# Mutating a minibinder against a DUF4258 protein

The target was a DUF4258 domain-containing protein from Bdellovibrionota, or possibly one domain of it.

Target sequence: MRREYQIKELRINGKVINKVIIDEHVDKHVDHIDDSLVLKIVTLLDGRDFTPIRNQDGFNYFATNINYECKCYKLVWLLENDYFYIGVITLFRDRRLE

Starting binder: HRRLTDEEVRREFAELLEEAARRFSELIEEREGAPLEEVKAGFFRLALRILAEGTRRANEIANTDAQFLAFLLGFFHLSKAFRAEIRRRFQ

Structure prediction before any mutation:
């Protein structure tokens, strides 16, 4: 089941974002990754510009390494053209980057 | 551990997805006659387990984030196809 959250307004790639949609495959019962952590990591994108790694079917896809509480996470996410949400595809800790 | 070439990475990802497809097919065959909602729930739990395993492996071997994303999108395409198959076969 997809999960939707309203968030404080973020600016990403010059676009105003106020909703997070978490893919149903992001399992909140695995490896200490829960939705509150996902939302916190997403807020760290605020005020930044990113280069998509793929453009397809009206979606721009991104992968971003984010340091939070002395751990390095990889966030894979998307923006849909003409919409004001961020889609989260996966989030995991990547110890190779630490 | 030596880094894999881009061709070797593509082959490894294909093998991961083929194994996932085999496990999904096996689940469908094992659940013949079961209620649709039961099969959907079992499929989703299996898909989550396979994705967690595959994501860790794919991230370890990918040479670029674009390759890693390609694995994820390939898995989601496969998952979507099997979900549609389940809707057709079960009531």
């Amino acid at each position: 089941m997809r999960r939707e959250y309203q968030i404080k307004e973020l600016r990403i790639n010059g676009k105003v974002i106020n909703k997070v949609i978490i893919d149903e495959h992001v399992d909140k019962h695995v490896d200490h990754i829960d939705d509150s952590l996902v939302l916190k990591i997403v807020t760290l994108l605020d005020g930044r510009d990113f280069t998509p790694i793929r453009n397809q079917d009206g979606f721009n896809y991104f992968a971003t390494n984010i340091n939070y509480e002395c751990k390095c996470y990889k966030l894979v996410w998307l923006l849909e053209n003409d919409y004001f949400y961020i889609g989260v595809i996966t989030l995991f800790r990547d110890r190779r980057l630490e | 551990h030596r880094r894999l070439t881009d061709e070797e990475v593509r082959r490894e990802f294909a093998e991961l997805l083929e194994e996932a497809a085999r496990r999904f097919s096996e689940l469908i065959e094992e659940r013949e006659g079961a209620p649709l909602e039961e099969v959907k729930a079992g499929f989703f739990r299996l898909a989550l387990r396979i994705l967690a395993e595959g994501t860790r492996r794919a991230n370890e071997i990918a040479n670029t984030d674009a390759q890693f994303l390609a694995f994820l999108l390939g898995f989601f395409h496969l998952s979507k196809a099997f979900r549609a198959e389940i809707r057709r076969r079960f009531q």

All structures and binding effects here were computed, not measured.

## 1. Positions 68, 69 and 72

With tyrosine in place of the binder's Phe68, glycine in place of Leu69 and arginine in place of Leu72, the predicted grip was far looser. The original residues, all on helix 3, had covered target strand residues including Ile53, Tyr61, Val76 and Phe92. The candidate could not be placed reliably, perhaps because it had lost so much nonpolar surface.

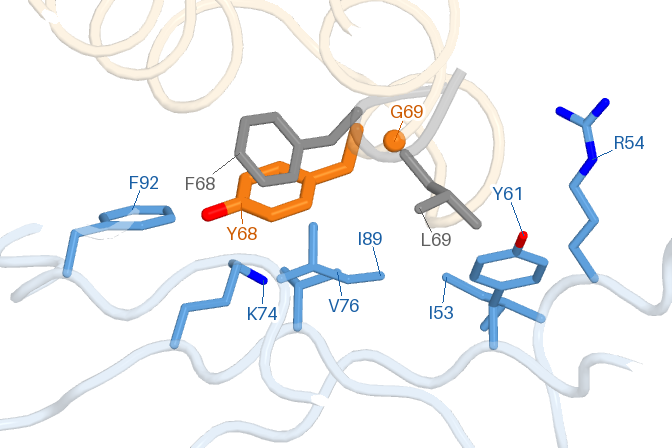
Tyr68 and Gly69 overlaid on the earlier pose near the target's Ile53, Tyr61 and Phe92, with old side chains gray, new ones orange and target residues blue. These views use one predicted model apiece and draw its polar contacts as dashes; the text counts only contacts that most of the models share.

## 2. Positions 44, 60 and 73

Aspartate in place of Phe44, lysine in place of Glu60 and phenylalanine in place of Leu73 seemed to hurt predicted binding badly. Position 44 lost its contact with the target's Glu24, and position 60 its backbone hydrogen bond to Arg96. Both mutations put like charges near those partners, which may have outweighed Phe73 reaching the target's Tyr61.

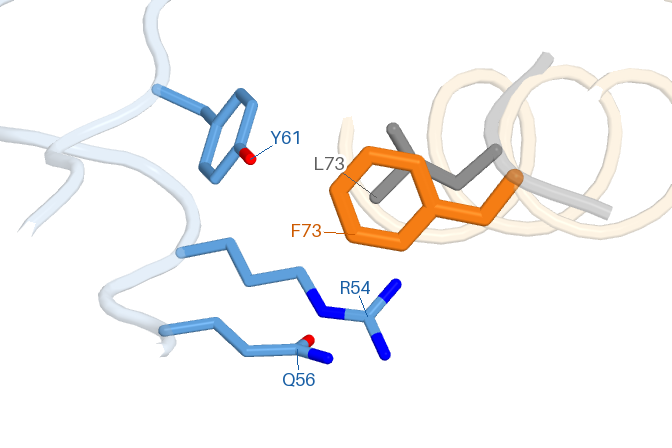
Phenylalanine in place of Leu73, beside the target's Arg54 and Tyr61.

## 3. Position 59

With isoleucine in place of Asn59, on helix 2, modelled binding got much worse. Asparagine had rested against the target's Phe92 and hydrogen-bonded to Asp94 and Arg96. Isoleucine touched Phe92 and Lys74 but made none of those bonds, suggesting that this spot needed a polar side chain. The binder's Phe44 also lost contact with the target's Glu24.

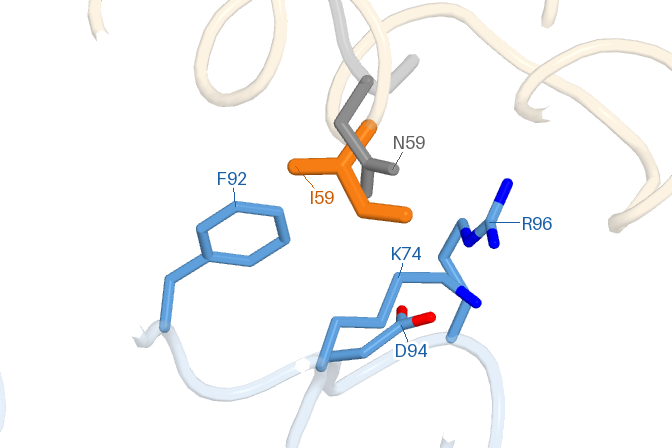
Isoleucine in place of Asn59, among the target's Lys74, Phe92, Asp94 and Arg96.

## 4. Position 69

Compared with the current lead, still the starting design, the candidate with isoleucine in place of Leu69 was predicted to bind far worse. It kept the target's Ile53 and Tyr61 but exchanged Arg54 for Val76. That modest change hardly explained the drop, though isoleucine's branching near the backbone may have fitted poorly.

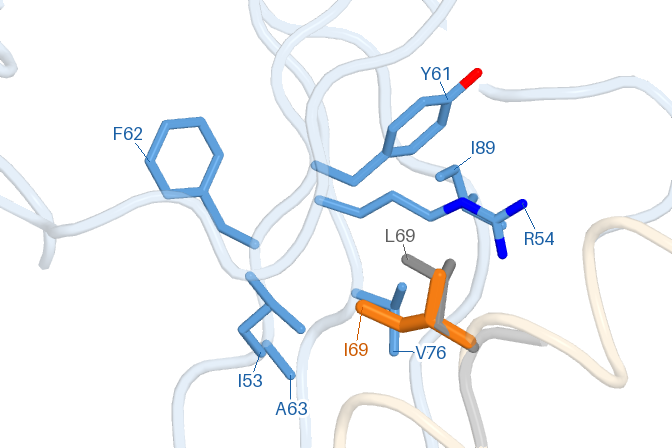
Isoleucine in place of Leu69, near the target's Ile53, Arg54, Tyr61 and Val76.

## 5. Position 83

With glutamate in place of Arg83, the modelled binder plausibly held the target about as well as before. A salt bridge to the target's Glu24 became a pairing of negative charges, so the bridge apparently contributed little. Arg83 stayed.

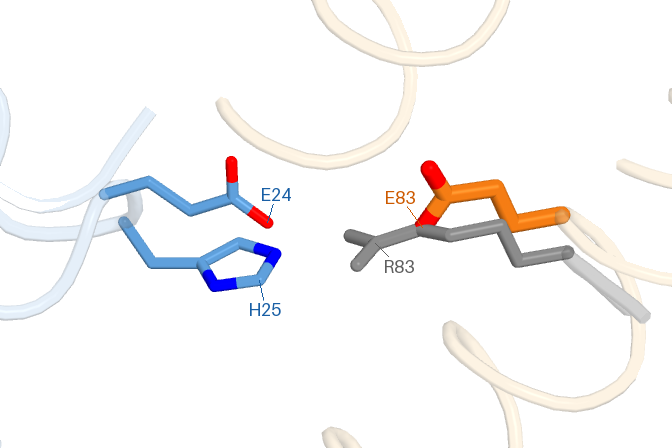
Glutamate in place of Arg83, near the target's Glu24 and His25.

## 6. Position 59

For histidine in place of Asn59, computed binding was lower. Histidine kept the hydrogen bonds to the target's Asp94 and Arg96, stayed against Phe92 and also reached Lys74. The contacts did not explain the loss, although it was milder than with isoleucine, consistent with polarity helping here.

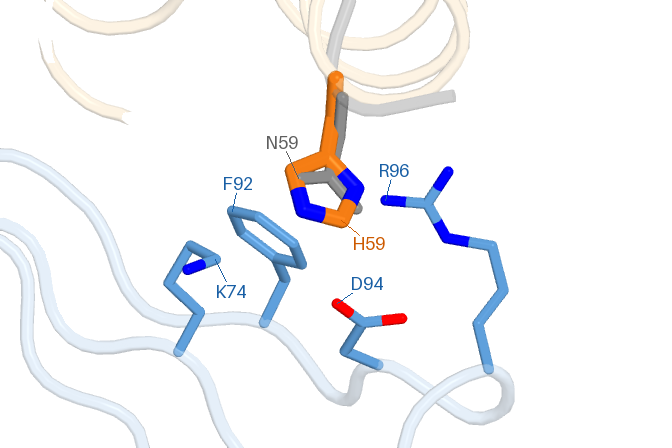
Histidine in place of Asn59, among the target's Lys74, Phe92, Asp94 and Arg96.

## 7. Positions 44, 60 and 68

The candidate with tryptophan in place of Phe44, asparagine in place of Glu60 and glycine in place of Phe68 had a far looser predicted grip. No dependable binding arrangement emerged. Glycine removed the ring that had lain against the target's Lys74, Val76 and Phe92, and it tends to weaken helices, but the other mutations may have contributed.

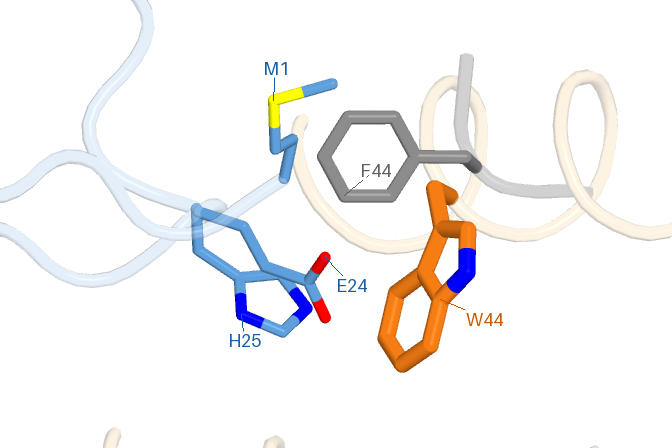
Tryptophan in place of Phe44, overlaid on the earlier pose near the target's Glu24 and His25.

## 8. Position 48

Isoleucine in place of Leu48 seemed neutral for predicted binding. Leucine had reached from helix 2 to the target's loop residues His25 and Asp27, while isoleucine met only Asp27. The position appeared fairly forgiving, and the current lead stood.

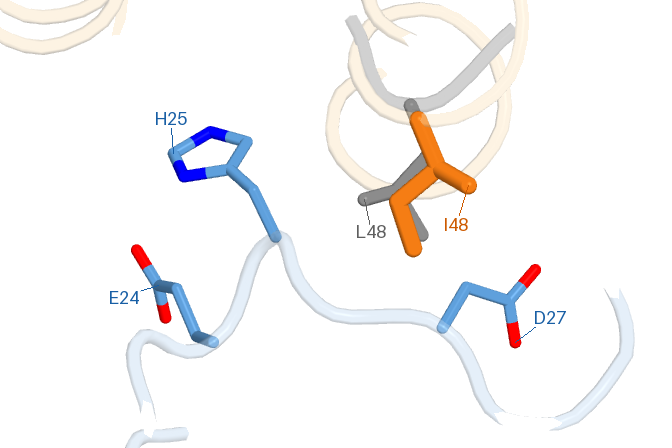
Isoleucine in place of Leu48, beside the target's His25 and Asp27.

## 9. Positions 48, 69 and 83

With methionine in place of Leu48, valine in place of Leu69 and histidine in place of Arg83, modelled binding got much worse. Met48 preserved leucine's contacts, while His83 lost the seemingly dispensable bridge to the target's Glu24. Suspicion fell on the shorter Val69, which kept the target's Ile53 but no longer reached Arg54 or Tyr61.

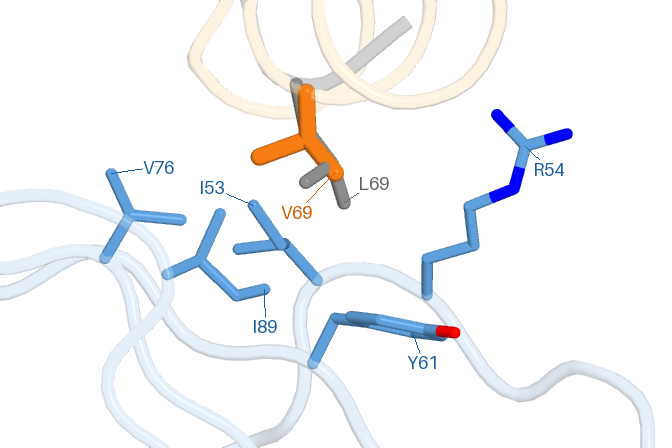
Valine in place of Leu69, near the target's Ile53, Arg54 and Tyr61.

## 10. Position 76

Against the current lead, the candidate with tyrosine in place of Phe76 was predicted to bind better. The ring still lay against the target's His25 and Ile89, and now also met Asp23. The added hydroxyl hydrogen-bonded to Ile89's backbone, probably anchoring helix 3 without sacrificing any packing. This candidate became the current lead.

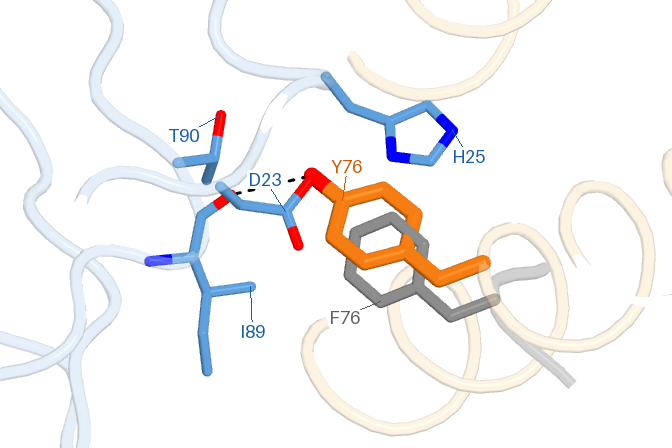
Tyrosine in place of Phe76, among the target's Asp23, His25 and Ile89.

## 11. Position 55

With alanine in place of Thr55, the modelled binder plausibly held the target less well. Threonine had rested against the target's Phe92, which alanine only grazed. The binder shifted, bringing Asn59 against the target's Lys74 and drawing Leu73 away from its Tyr61. In this setting, the smaller side chain may have left helix 2 poorly seated.

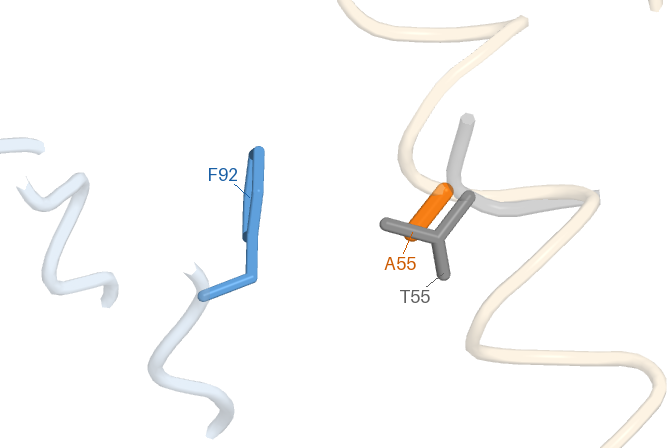
Alanine in place of Thr55, beside the target's Phe92.

## 12. Position 68

For arginine in place of Phe68, computed binding was far lower, and the binder's placement became uncertain. A positive charge probably suited neither the target's nonpolar Val76 and Phe92 nor its positive Lys74, all of which phenylalanine had touched.

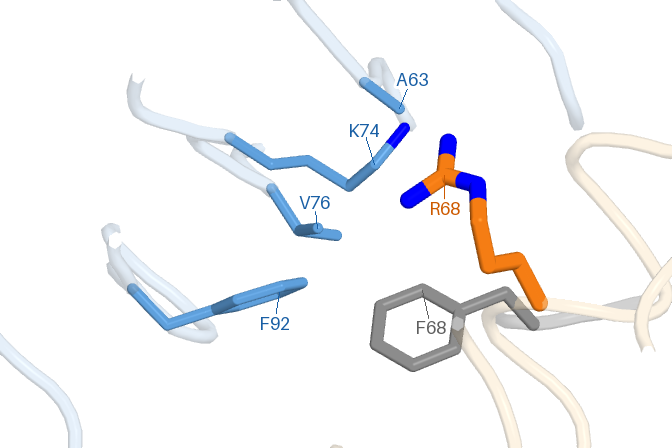
Arginine in place of Phe68, overlaid on the earlier pose near the target's Lys74, Val76 and Phe92.

## 13. Positions 44, 65 and 73

With tyrosine in place of Phe44, glutamate in place of Asp65 and aspartate in place of Leu73, the predicted grip was far looser. The binder sat differently, with Tyr44 away from the target's Glu24. Glu65 kept the salt bridge to the target's Lys74 but lost Ile53 and Ala63, while Asp73 paired with Arg54 but lost Tyr61. Charge pairing apparently could not replace close packing.

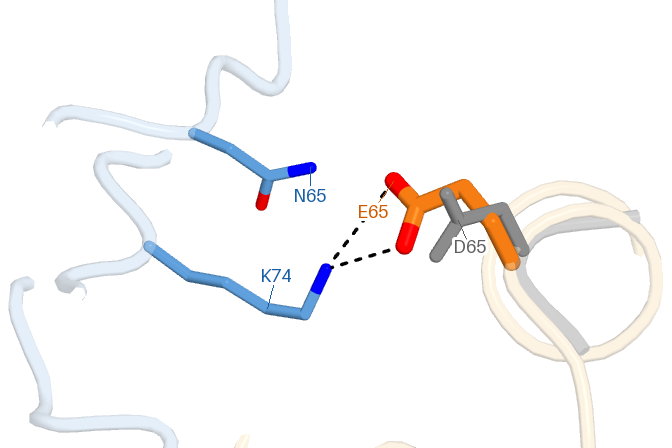
Glutamate in place of Asp65 near the target's Asn65 and Lys74, with the old binder overlaid on the new pose.

## 14. Positions 48, 72 and 73

Valine in place of both Leu48 and Leu72, with arginine in place of Leu73, seemed to hurt predicted binding badly. In an altered pose, Val48 moved to the target's Asp23 and Ile89, and Val72 left Val76 and Ile89 for Ile53. Arg73 only brushed the target's Ile53 and Arg54. Shortened side chains and repulsion from Arg54 were both possible causes.

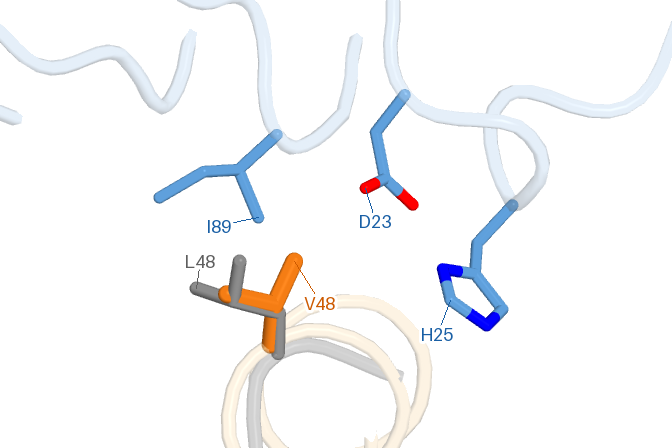
Valine in place of Leu48 near the target's Asp23, His25 and Ile89, with the old binder overlaid on the new pose.

## 15. Position 66

With threonine in place of Ala66, modelled binding got much worse, and no trustworthy complex emerged. Alanine had only skimmed the target's Ile53, so lost contacts explained little. Threonine branches near the backbone and may have crowded the site or strained helix 3.

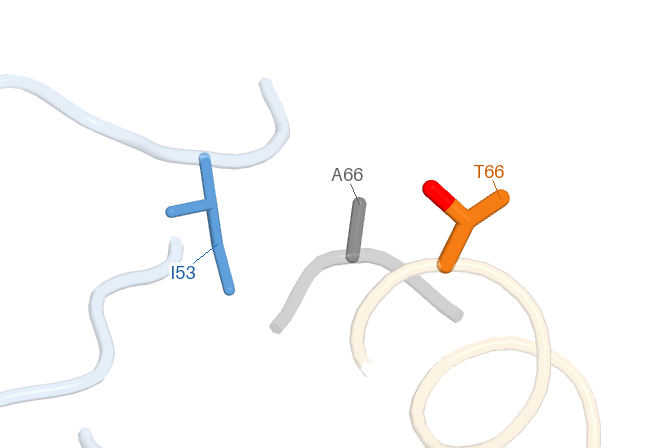
Threonine in place of Ala66, overlaid on the earlier pose beside the target's Ile53.

## 16. Positions 44, 66 and 68

Relative to the current lead, the candidate with leucine in place of both Phe44 and Phe68, plus glutamate in place of Ala66, was predicted to bind better. Glu66 formed a salt bridge with the target's Arg54. Leu68 kept the target's Lys74 and Phe92 but released Val76, and Leu44 only grazed Glu24. The bridge was an appealing explanation, though no mutation was tested alone. All three joined Tyr76 in the current lead.

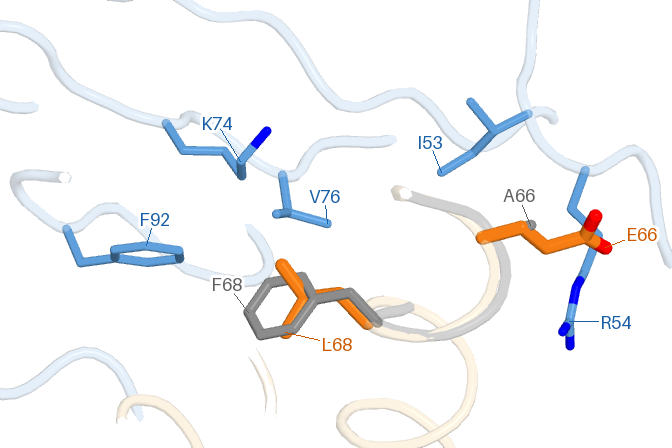
Leucine in place of Phe68 and glutamate in place of Ala66, near the target's Arg54, Lys74 and Phe92.

## 17. Positions 47, 60 and 73

With serine in place of Ala47, leucine in place of Glu60 and phenylalanine in place of Leu73, the modelled binder plausibly held the target far less well. Ser47, like alanine, hardly met the target's His25. Leu60 pressed closer to the target's Arg96, and Phe73 added Arg54 to its Tyr61 contact.

Elsewhere, the binder's Ala52 and Arg56 gained the target's Val30 and Asp31. However, Glu66 lost its bridge and Leu72 left the target's Ile89 and Thr90, losses that may have dominated.

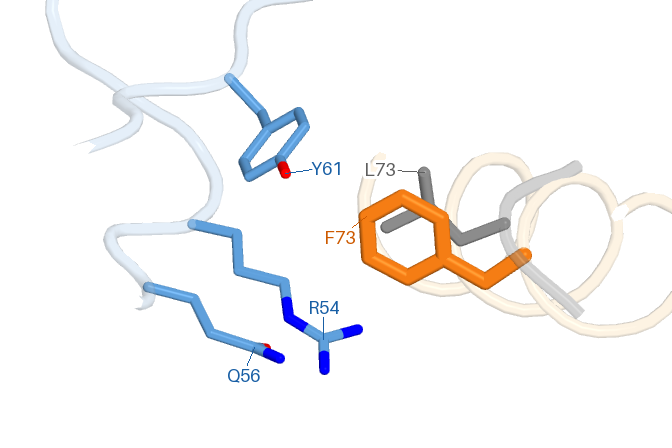
Phenylalanine in place of Leu73, beside the target's Arg54 and Tyr61.

## 18. Positions 48, 55 and 73

For alanine in place of both Leu48 and Thr55, with methionine in place of Leu73, computed binding was higher. Ala48 kept the target's His25 but released Asp27, Ala55 sat against Phe92, and Met73 touched Arg54 and Tyr61 only lightly. The binder's Leu68 lost the target's Lys74, but Leu44 gained His25, and Arg56 met Phe92 and formed a salt bridge with Asp31.

Ala55 had been unfavorable alone in an earlier lead, so context evidently mattered. Together, the alanines may have let helix 2 settle closer. All three mutations were kept.

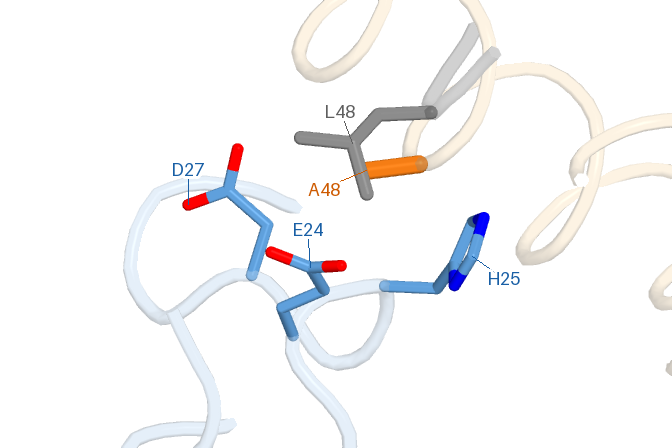
Alanine in place of Leu48, near the target's Glu24, His25 and Asp27.

## What this target wants

Candidate 18 was the best overall, with a confidently modelled interface and far better predicted binding than the starting design. It carried the mutations Leu44, Ala48, Ala55, Glu66, Leu68, Met73 and Tyr76.

Final binder: HRRLTDEEVRREFAELLEEAARRFSELIEEREGAPLEEVKAGFLRLAARILAEGARRANEIANTDEQLLAFLMGFYHLSKAFRAEIRRRFQ

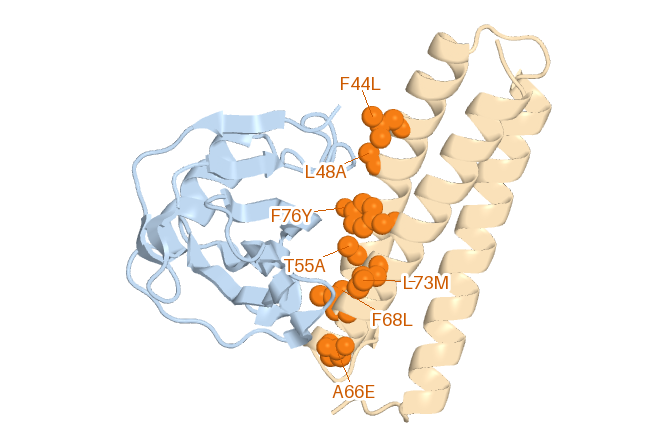
The final complex, with the target pale blue, the binder pale orange and mutated side chains as orange spheres.

The predictions favored a nonpolar face on helix 3 against the target's strands: Leu68 at Phe92, Leu69 at Ile53 and Tyr61, and Leu72 at Val76 and Ile89. Tyr76 added a hydrogen bond to the target's backbone. Around this face, the best model paired the binder's Asp65, Glu66 and Arg56 with the target's Lys74, Arg54 and Asp31, respectively.

On helix 2, the predictions preferred small, polar Asn59 beside the target's Phe92 and Asp94. They supported alanine at 48 and 55 only in combination with Met73, and were indifferent to reversing the charge at 83.

They disfavored arginine at binder position 68, threonine at 66, isoleucine at 69, and isoleucine or histidine at 59. Glycine in the nonpolar face, valine at 69 or 72, and charged or aromatic residues at 73 also looked risky, though these were tried only alongside other mutations.